# A nanobody against an anti-sigma factor antagonist from Eubacteriales

Target sequence: MVYEVANGVLIYYLPEELDHYAADMLKRKTAHVFDEEEIRYLIFDFSKTQFMDSSGIGLITGRFRMVHDKGGCVYAVHVNETIDRILLMSGIYRILKKMDSLDAIKKEMVKGGYYE

Starting nanobody, numbered sequentially along the chain: QVQLVETGGGLVQTGGSLRLSCKASGRTSDINHMGWFRQAPGKERDFVAKINVVFGFKTYADSVKGRFTISRDNASNMVYLLMNNLKPEDTAVYYCAAEDIGSGGDFTESDIDYWGQGTQVTVSS

In silico complex, binder last:
């Protein structure tokens, strides 16, 4: 599965290599979601991801801009050591909150007023 | 290691209802989706329903939409399939299934990491 969406939550299940082909495919497949639903919570799941280049950073920053003006939150989960270093060096943790699990994200969202 | 145990199968008449239960035990913290498949004699195992175990997002096969309801009890790690308005073509072995976070999330047969042993559902005319 490439993504899941419901109730203002969009989850990206990122591939093993998050390169420009993968980032572009994810953008195209989910473009309609932002037209059809107000996304308030955006989750990047790195469970399978072993490599990421600057295209991955561009995907995250671009999607952040789409939800930020509406008070949206952006999370990363299952970040391994290799990906963590890339994200840290890029400075993206200023806009992206690293979390230990999807359940930890849901608990934080509930504190912020998320139902279900 | 995750173990899945189904209960609630049996014989029911056309138009009847049945509720299947699946208990997950073991290392369940990495499970992303749970759900149900079914296999009629001589056929492949078909998707029935799934639920995202964190967010509760539900998906149904077209053949059961409106008749079946999947639900989850977070406290007990139980997943239920309420089957209403049963038809003879619903006769099958029903399998509980679970998918780990790392398996892609499409809930296809090849994505399933854990299977139950199955429970027979028979719908008579």
């Amino acid at each position: 599965m490439v993504y899941e969406v419901a109730n203002g939550v969009l989850i990206y299940y990122l591939p093993e290599e998050l390169d420009h082909y993968a980032a572009d495919m994810l953008k195209r497949k989910t473009a309609h979601v932002f037209d059809e639903e107000e996304i308030r919570y955006l989750i990047f799941d790195f469970s399978k991801t072993q490599f990421m280049d600057s295209s991955g950073i561009g995907l995250i920053t671009g999607r952040f801009r789409m939800v930020h003006d509406k008070g949206g939150c952006v999370y990363a989960v299952h970040v391994n050591e290799t990906i963590d270093r890339i994200l840290l060096m890029s400075g993206i943790y200023r806009i992206l909150k690293k979390m230990d699990s999807l359940d930890a994200i849901k608990k934080e969202m509930v504190k912020g007023g998320y139902y279900e | 290691q995750v173990q899945l145990v189904e209960t609630g199968g049996g014989l029911v008449q056309t138009g009847g209802s049945l509720r299947l239960s699946c208990k997950a035990s073991g290392r369940t913290s990495d499970i992303n989706h749970m759900g149900w498949f079914r296999q009629a004699p001589g056929k492949e195992r078909d998707f029935v329903a799934k639920i995202n175990v964190v967010f509760g997002f539900k998906t149904y096969a077209d053949s059961v939409k409106g008749r079946f309801t999947i639900s989850r009890d977070n406290a007990s790690n139980m997943v239920y399939l309420l089957m209403n308005n049963l038809k003879p073509e619903d006769t099958a072995v029903y399998y509980c299934a679970a998918e780990d976070i790392g398996s892609g999330g499409d809930f296809t047969e090849s994505d399933i990491d854990y299977w139950g042993q199955g429970t027979q559902v028979t719908v008579s005319s």

All structures and binding effects below are model predictions, not experimental observations.

## CDR2 against the target's helix and strands

The first mutant combines V to Y at position 54 with F to Y at position 57, and is predicted to diminish binding sharply. In the start, V54 rests against the target's helical L102, D103 and K106, with a backbone hydrogen bond to K106, while F57 covers the target's strand residues E4, A6 and V9. The mutant has no reliable pose, and either tyrosine could be responsible. The start remains the working design.

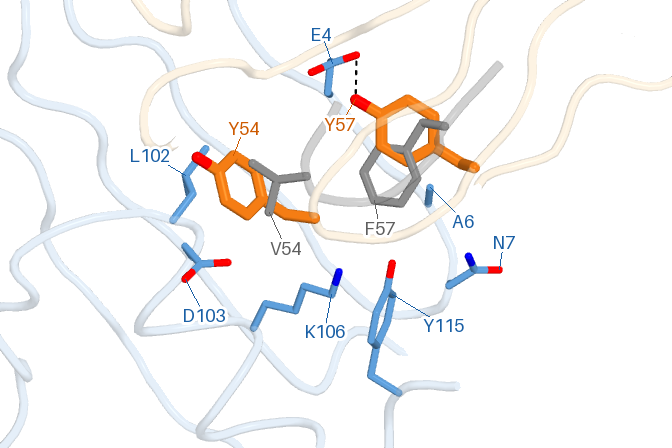
V to Y at 54 and F to Y at 57 near target E4, A6, L102 and K106, with old side chains gray, new ones orange and target residues blue. Only one of the repeated predictions is pictured each time, with dashes for its possible hydrogen bonds; the text follows the consensus of the predictions, so the two can differ.

N to Q at position 52, also in CDR2, is predicted to boost binding. N52 hydrogen-bonds to the target's E4, whereas the longer Q52 lies against it, and the binder's F57 now reaches the target's I11. Improved packing may outweigh the lost bond. Q52 enters the working design.

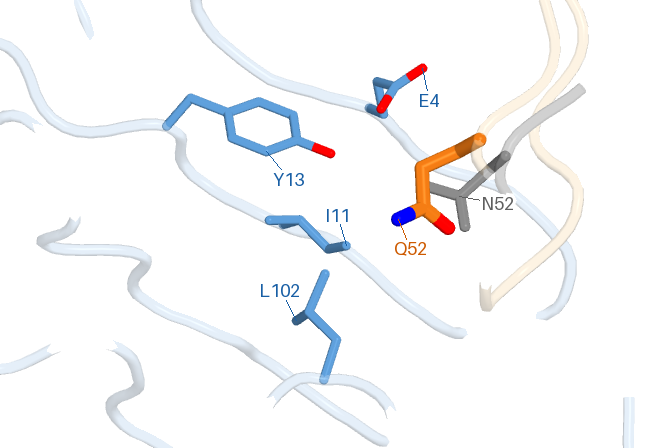
N to Q at 52, with target E4, I11, Y13 and L102.

## CDR1, CDR3 and the target's N-terminus

Pairing N to L at position 32 in CDR1 with G to S at position 104 in CDR3 diminishes predicted binding. N32 only grazes the target's Y13 and L102, and L32 settles against Y13. However, the backbone hydrogen bond from position 104 moves from target K48 to M1, and the binder's H33 stops packing against target E4. The cost cannot be assigned to one substitution, and neither is kept.

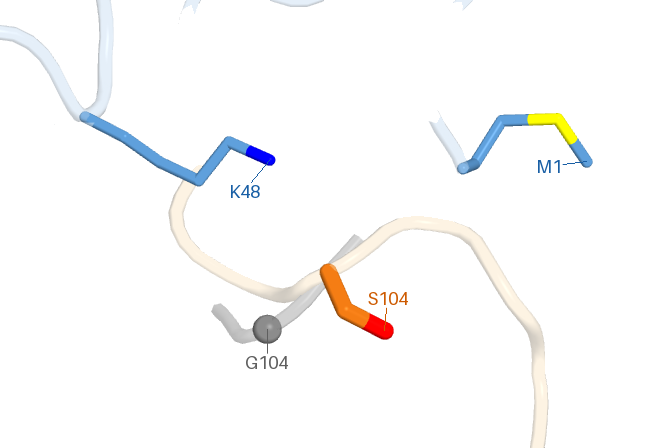
G to S at 104, with target M1 and K48.

D to F at position 106 in CDR3 is also predicted to diminish binding. The aspartate hydrogen-bonds to the backbone of the target's M1. Phenylalanine lies against M1 and V2 but has no side-chain group to make that bond, suggesting that a polar partner suits the chain's end better than extra hydrophobic surface. D106 stays.

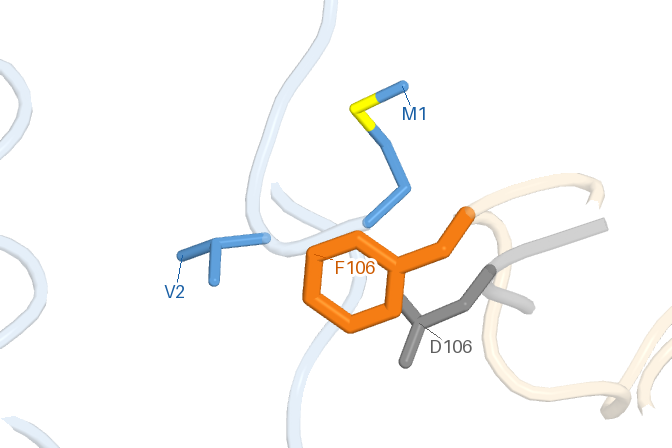
D to F at 106, with target M1 and V2.

## Positions across the three loops

With F to E at position 57 and S to Q at position 103, predicted binding is greatly diminished. F57 lies across the target's E4, A6, V9 and I11, while the binder's S103 in CDR3 has no lasting contact. No dependable pose emerges. A carboxylate near target E4 and its nonpolar neighbours could be unfavourable, though the glutamine's effect is not separated. Both are discarded.

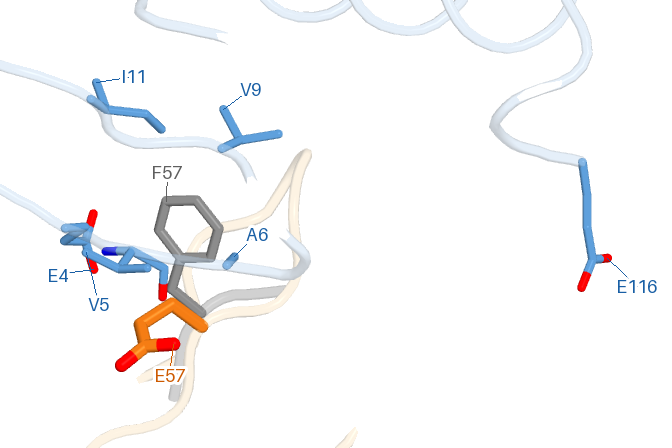
F to E at 57, with target E4, A6, V9 and I11.

The next mutant, F to H at position 55 with D to I at position 106, is predicted to diminish binding severely. F55 in CDR2 sits among the target's I11, I43, L102, K106 and M109, a largely hydrophobic patch between strands and helix. The model cannot place the mutant with confidence. Histidine is probably too polar for this patch, but isoleucine also removes the side chain that bonds to target M1. The working design is unchanged.

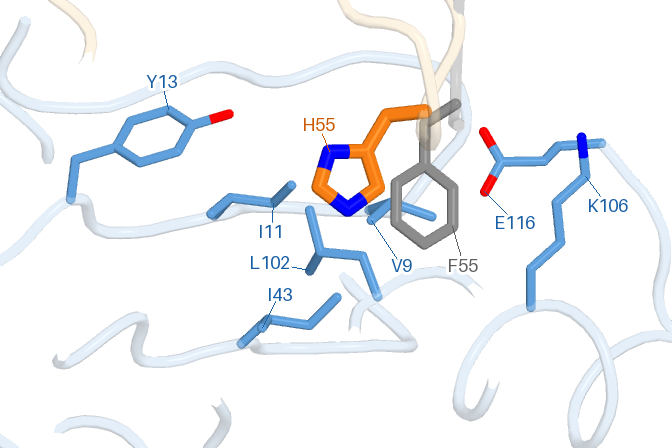
F to H at 55, overlaid on the earlier design's pose, with target I11, I43, L102 and K106.

N to Y at position 32 together with D to F at position 106 greatly diminishes predicted binding. A large ring replaces the binder's light touch on target Y13 and L102, the aspartate that bonds to target M1 is gone, and the pose becomes uncertain. F106 alone costs less, so Y32 appears to add to the penalty. The pair is dropped.

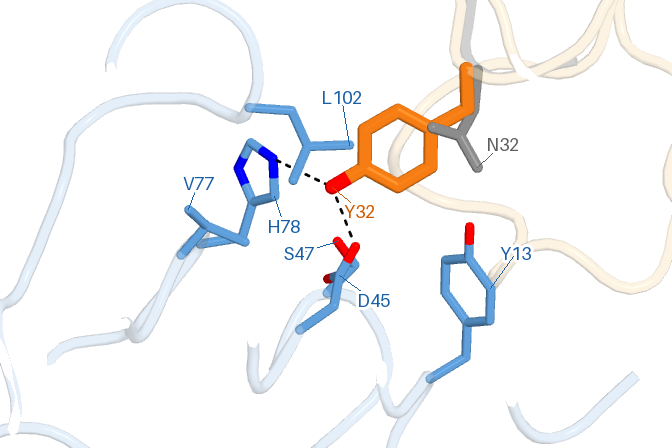
N to Y at 32, with target Y13, H78 and L102.

On its own, V to Y at position 54 is predicted to diminish binding sharply. Valine's fit against target L102, D103 and K106 gives way to no reliable pose, so this substitution is enough to account for the first mutant's result. The site seems closely matched to a compact side chain, and V54 stays.

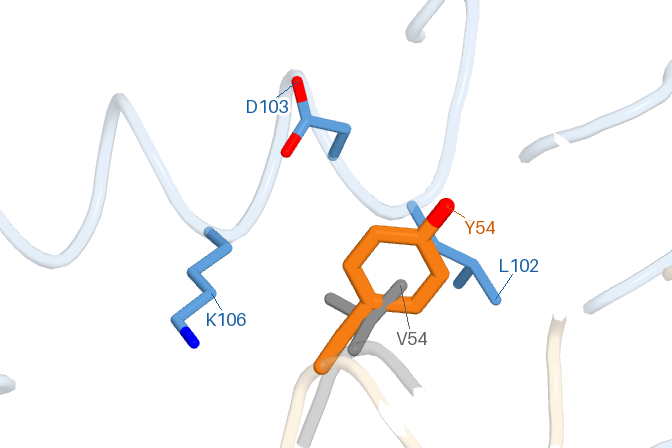
V to Y at 54, with target L102, D103 and K106.

## CDR3 against the target's loops

A boost in binding is predicted for I to V at position 101 combined with G to P at position 105. The shorter V101 keeps isoleucine's contact with the target's H78. P105 gives up glycine's backbone hydrogen bond to target M1 and instead nestles against M1 and Y13. Proline may both add nonpolar contact and stiffen a glycine-rich loop, although the valine could share the credit. Both join the working design.

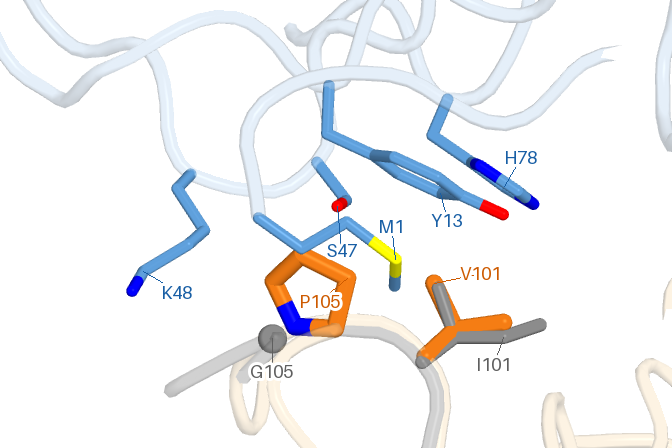
I to V at 101 and G to P at 105, with target M1, Y13 and H78.

## The CDR2 tip and its CDR3 neighbours

V to G at position 54 with F to L at position 57 is predicted to diminish binding greatly. In the working design, V54 meets the target's helix and F57 spans target E4, V5, A6, V9 and I11. The mutant finds no convincing pose. Glycine removes the side chain at the helix and may loosen the loop, but the leucine's share is unknown. Neither is retained.

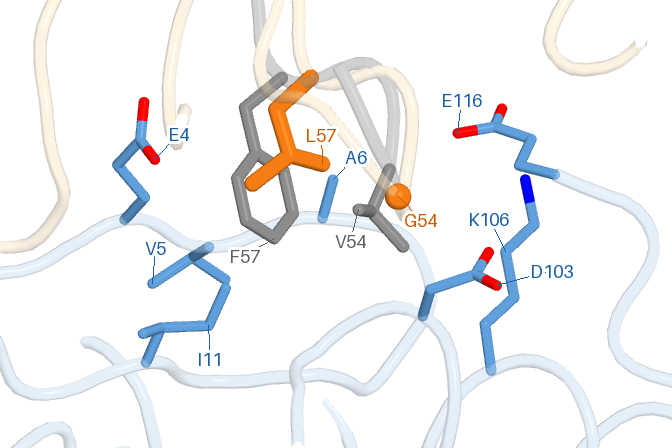
V to G at 54 and F to L at 57, with target E4, A6, I11, D103 and K106.

Combining F to W at position 55 with G to I at position 102 sharply diminishes predicted binding. F55 is surrounded by the target's V9, I11, I43, L102, K106, M109 and Y115, while the binder's G102 just brushes target S47 and K48. Both substitutions add bulk, and crowding at either site could explain why no reliable pose remains. The working design stands.

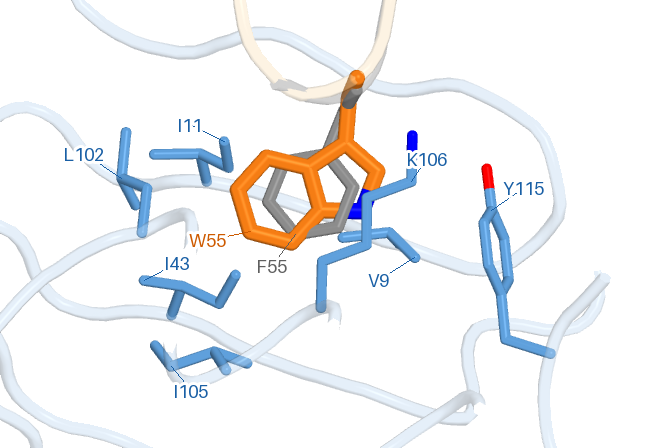
F to W at 55, with target V9, I11, I43, L102 and K106.

For P to M at position 105 with D to G at position 106, the model predicts diminished binding. M105 still meets target Y13, and trades proline's packing against M1 for a backbone hydrogen bond to it. G106 hardly reaches M1, losing both the aspartate's bond and its packing. That loss or a more flexible loop may be the cause, and P105 and D106 are kept.

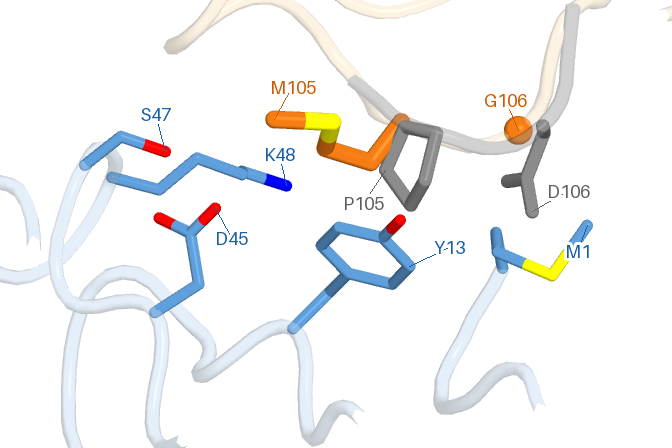
P to M at 105 and D to G at 106, with target M1 and Y13.

V to R at position 54 alongside D to F at position 106 is predicted to diminish binding severely. The valine's contacts with the target's helix and the aspartate's bond to target M1 give way to an uncertain pose. Arginine might pair with target D103, but it is long and shares the charge of target K106. The loss exceeds that seen earlier for F106 alone, again suggesting a close fit at 54. Both are set aside.

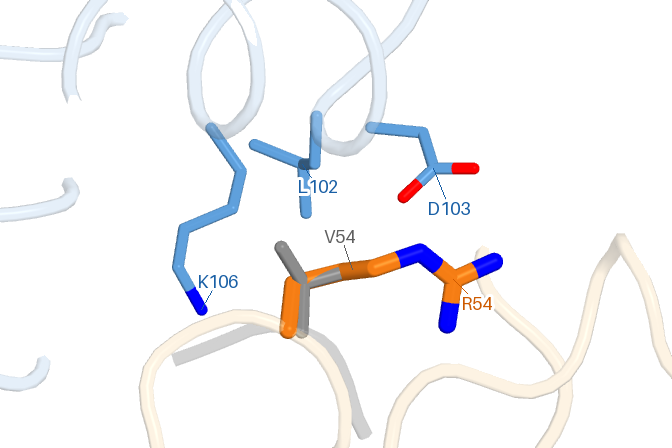
V to R at 54, with target L102, D103 and K106.

Predicted binding is greatly diminished by Q to K at position 52 with D to G at position 106. By now Q52 only skims the target's E4, Y13 and L102, while the binder's D106 holds M1. The mutant cannot be placed reliably, so any attraction between lysine and target E4 seems insufficient. The two effects are not separated, and neither substitution is kept.

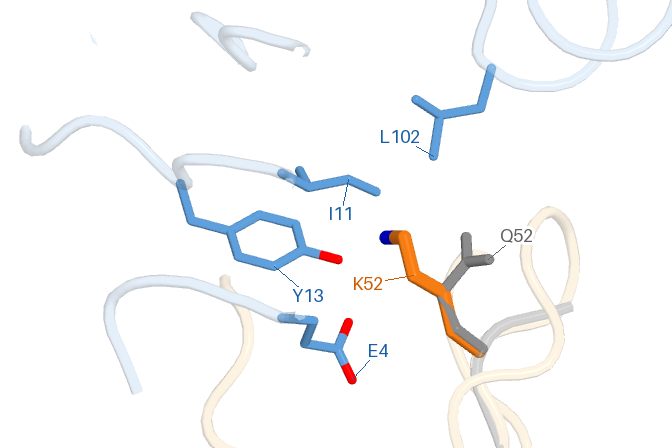
Q to K at 52, overlaid on the earlier design's pose, with target E4, Y13 and L102.

## CDR1 and the target's strands

Taken alone, N to L at position 32 is predicted to diminish binding greatly. As before, leucine turns a faint touch on target Y13 and L102 into packing against Y13. The contacts do not explain the loss, though a change in CDR1's shape is possible. N32 stays.

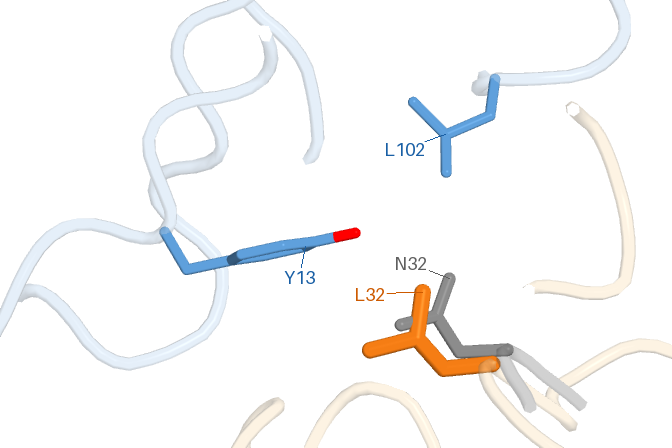
N to L at 32, with target Y13 and L102.

I to L at position 31 with F to A at position 57 is predicted to boost binding. Neither residue at 31 makes lasting contact with the target. A57 keeps only target E4, giving up V5, A6, V9 and I11, and the binder's F55 loses its contact with I11. The contacts do not account for the gain, which could come from either substitution, but the ring at 57 is evidently dispensable here. Both enter the working design.

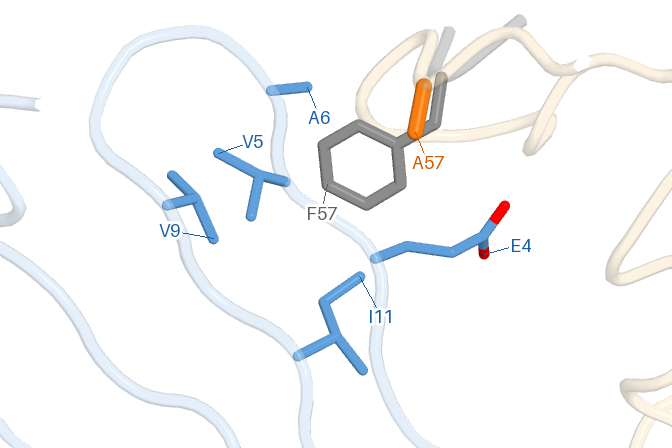
F to A at 57, with target E4, V5, A6, V9 and I11.

## CDR3 beside the target's K48

G to T at position 104 diminishes predicted binding. Glycine's backbone hydrogen bond to the target's K48 is replaced by threonine packing against that residue. Serine also loses this bond in the earlier mutant, suggesting that it depends on a backbone shape that glycine adopts more easily. G104 stays.

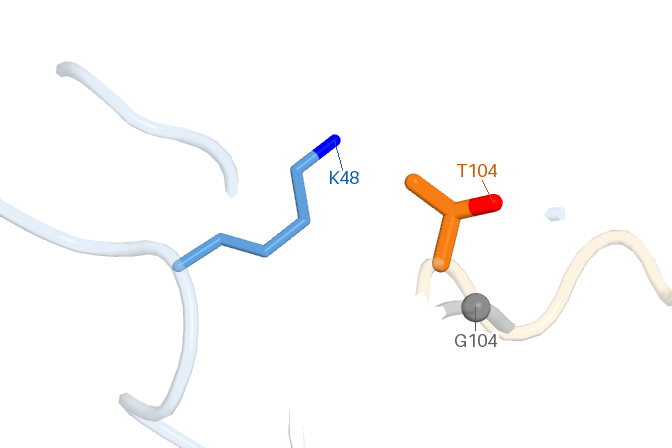
G to T at 104, with target K48.

## The resulting interface

The best design carries L31, Q52, A57, V101 and P105. It is predicted to boost binding greatly over the start, and its modelled interface is confident.

Final sequence: QVQLVETGGGLVQTGGSLRLSCKASGRTSDLNHMGWFRQAPGKERDFVAKIQVVFGAKTYADSVKGRFTISRDNASNMVYLLMNNLKPEDTAVYYCAAEDVGSGPDFTESDIDYWGQGTQVTVSS

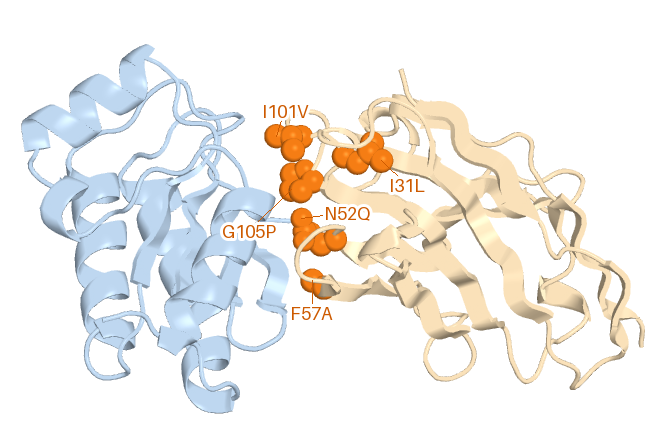
The whole final complex, with the target pale blue, the binder pale orange and side chains that differ from the start as orange spheres.

The predictions favor a compact valine at binder position 54, against the target's L102, D103 and K106, and a phenylalanine at 55, among target V9, I43, L102, I105, K106 and M109. Every mutant altering either loses its pose, though only tyrosine at 54 is tested alone. Around target E4, they favor a hydrogen bond from the binder's H33 and neutral packing from Q52, with alanine sufficient at 57.

In CDR3, the favored arrangement is a small hydrophobic residue at 101 against target H78, glycine at 104 bonding to K48, proline at 105 against M1 and Y13, and aspartate at 106 bonding to the M1 backbone. The predictions argue against bulk at 54, leucine or tyrosine at 32, and trading the hydrogen bonds at 104 and 106 for packing. Charges at 52 or 57 are also suspect, though they appear only in paired substitutions.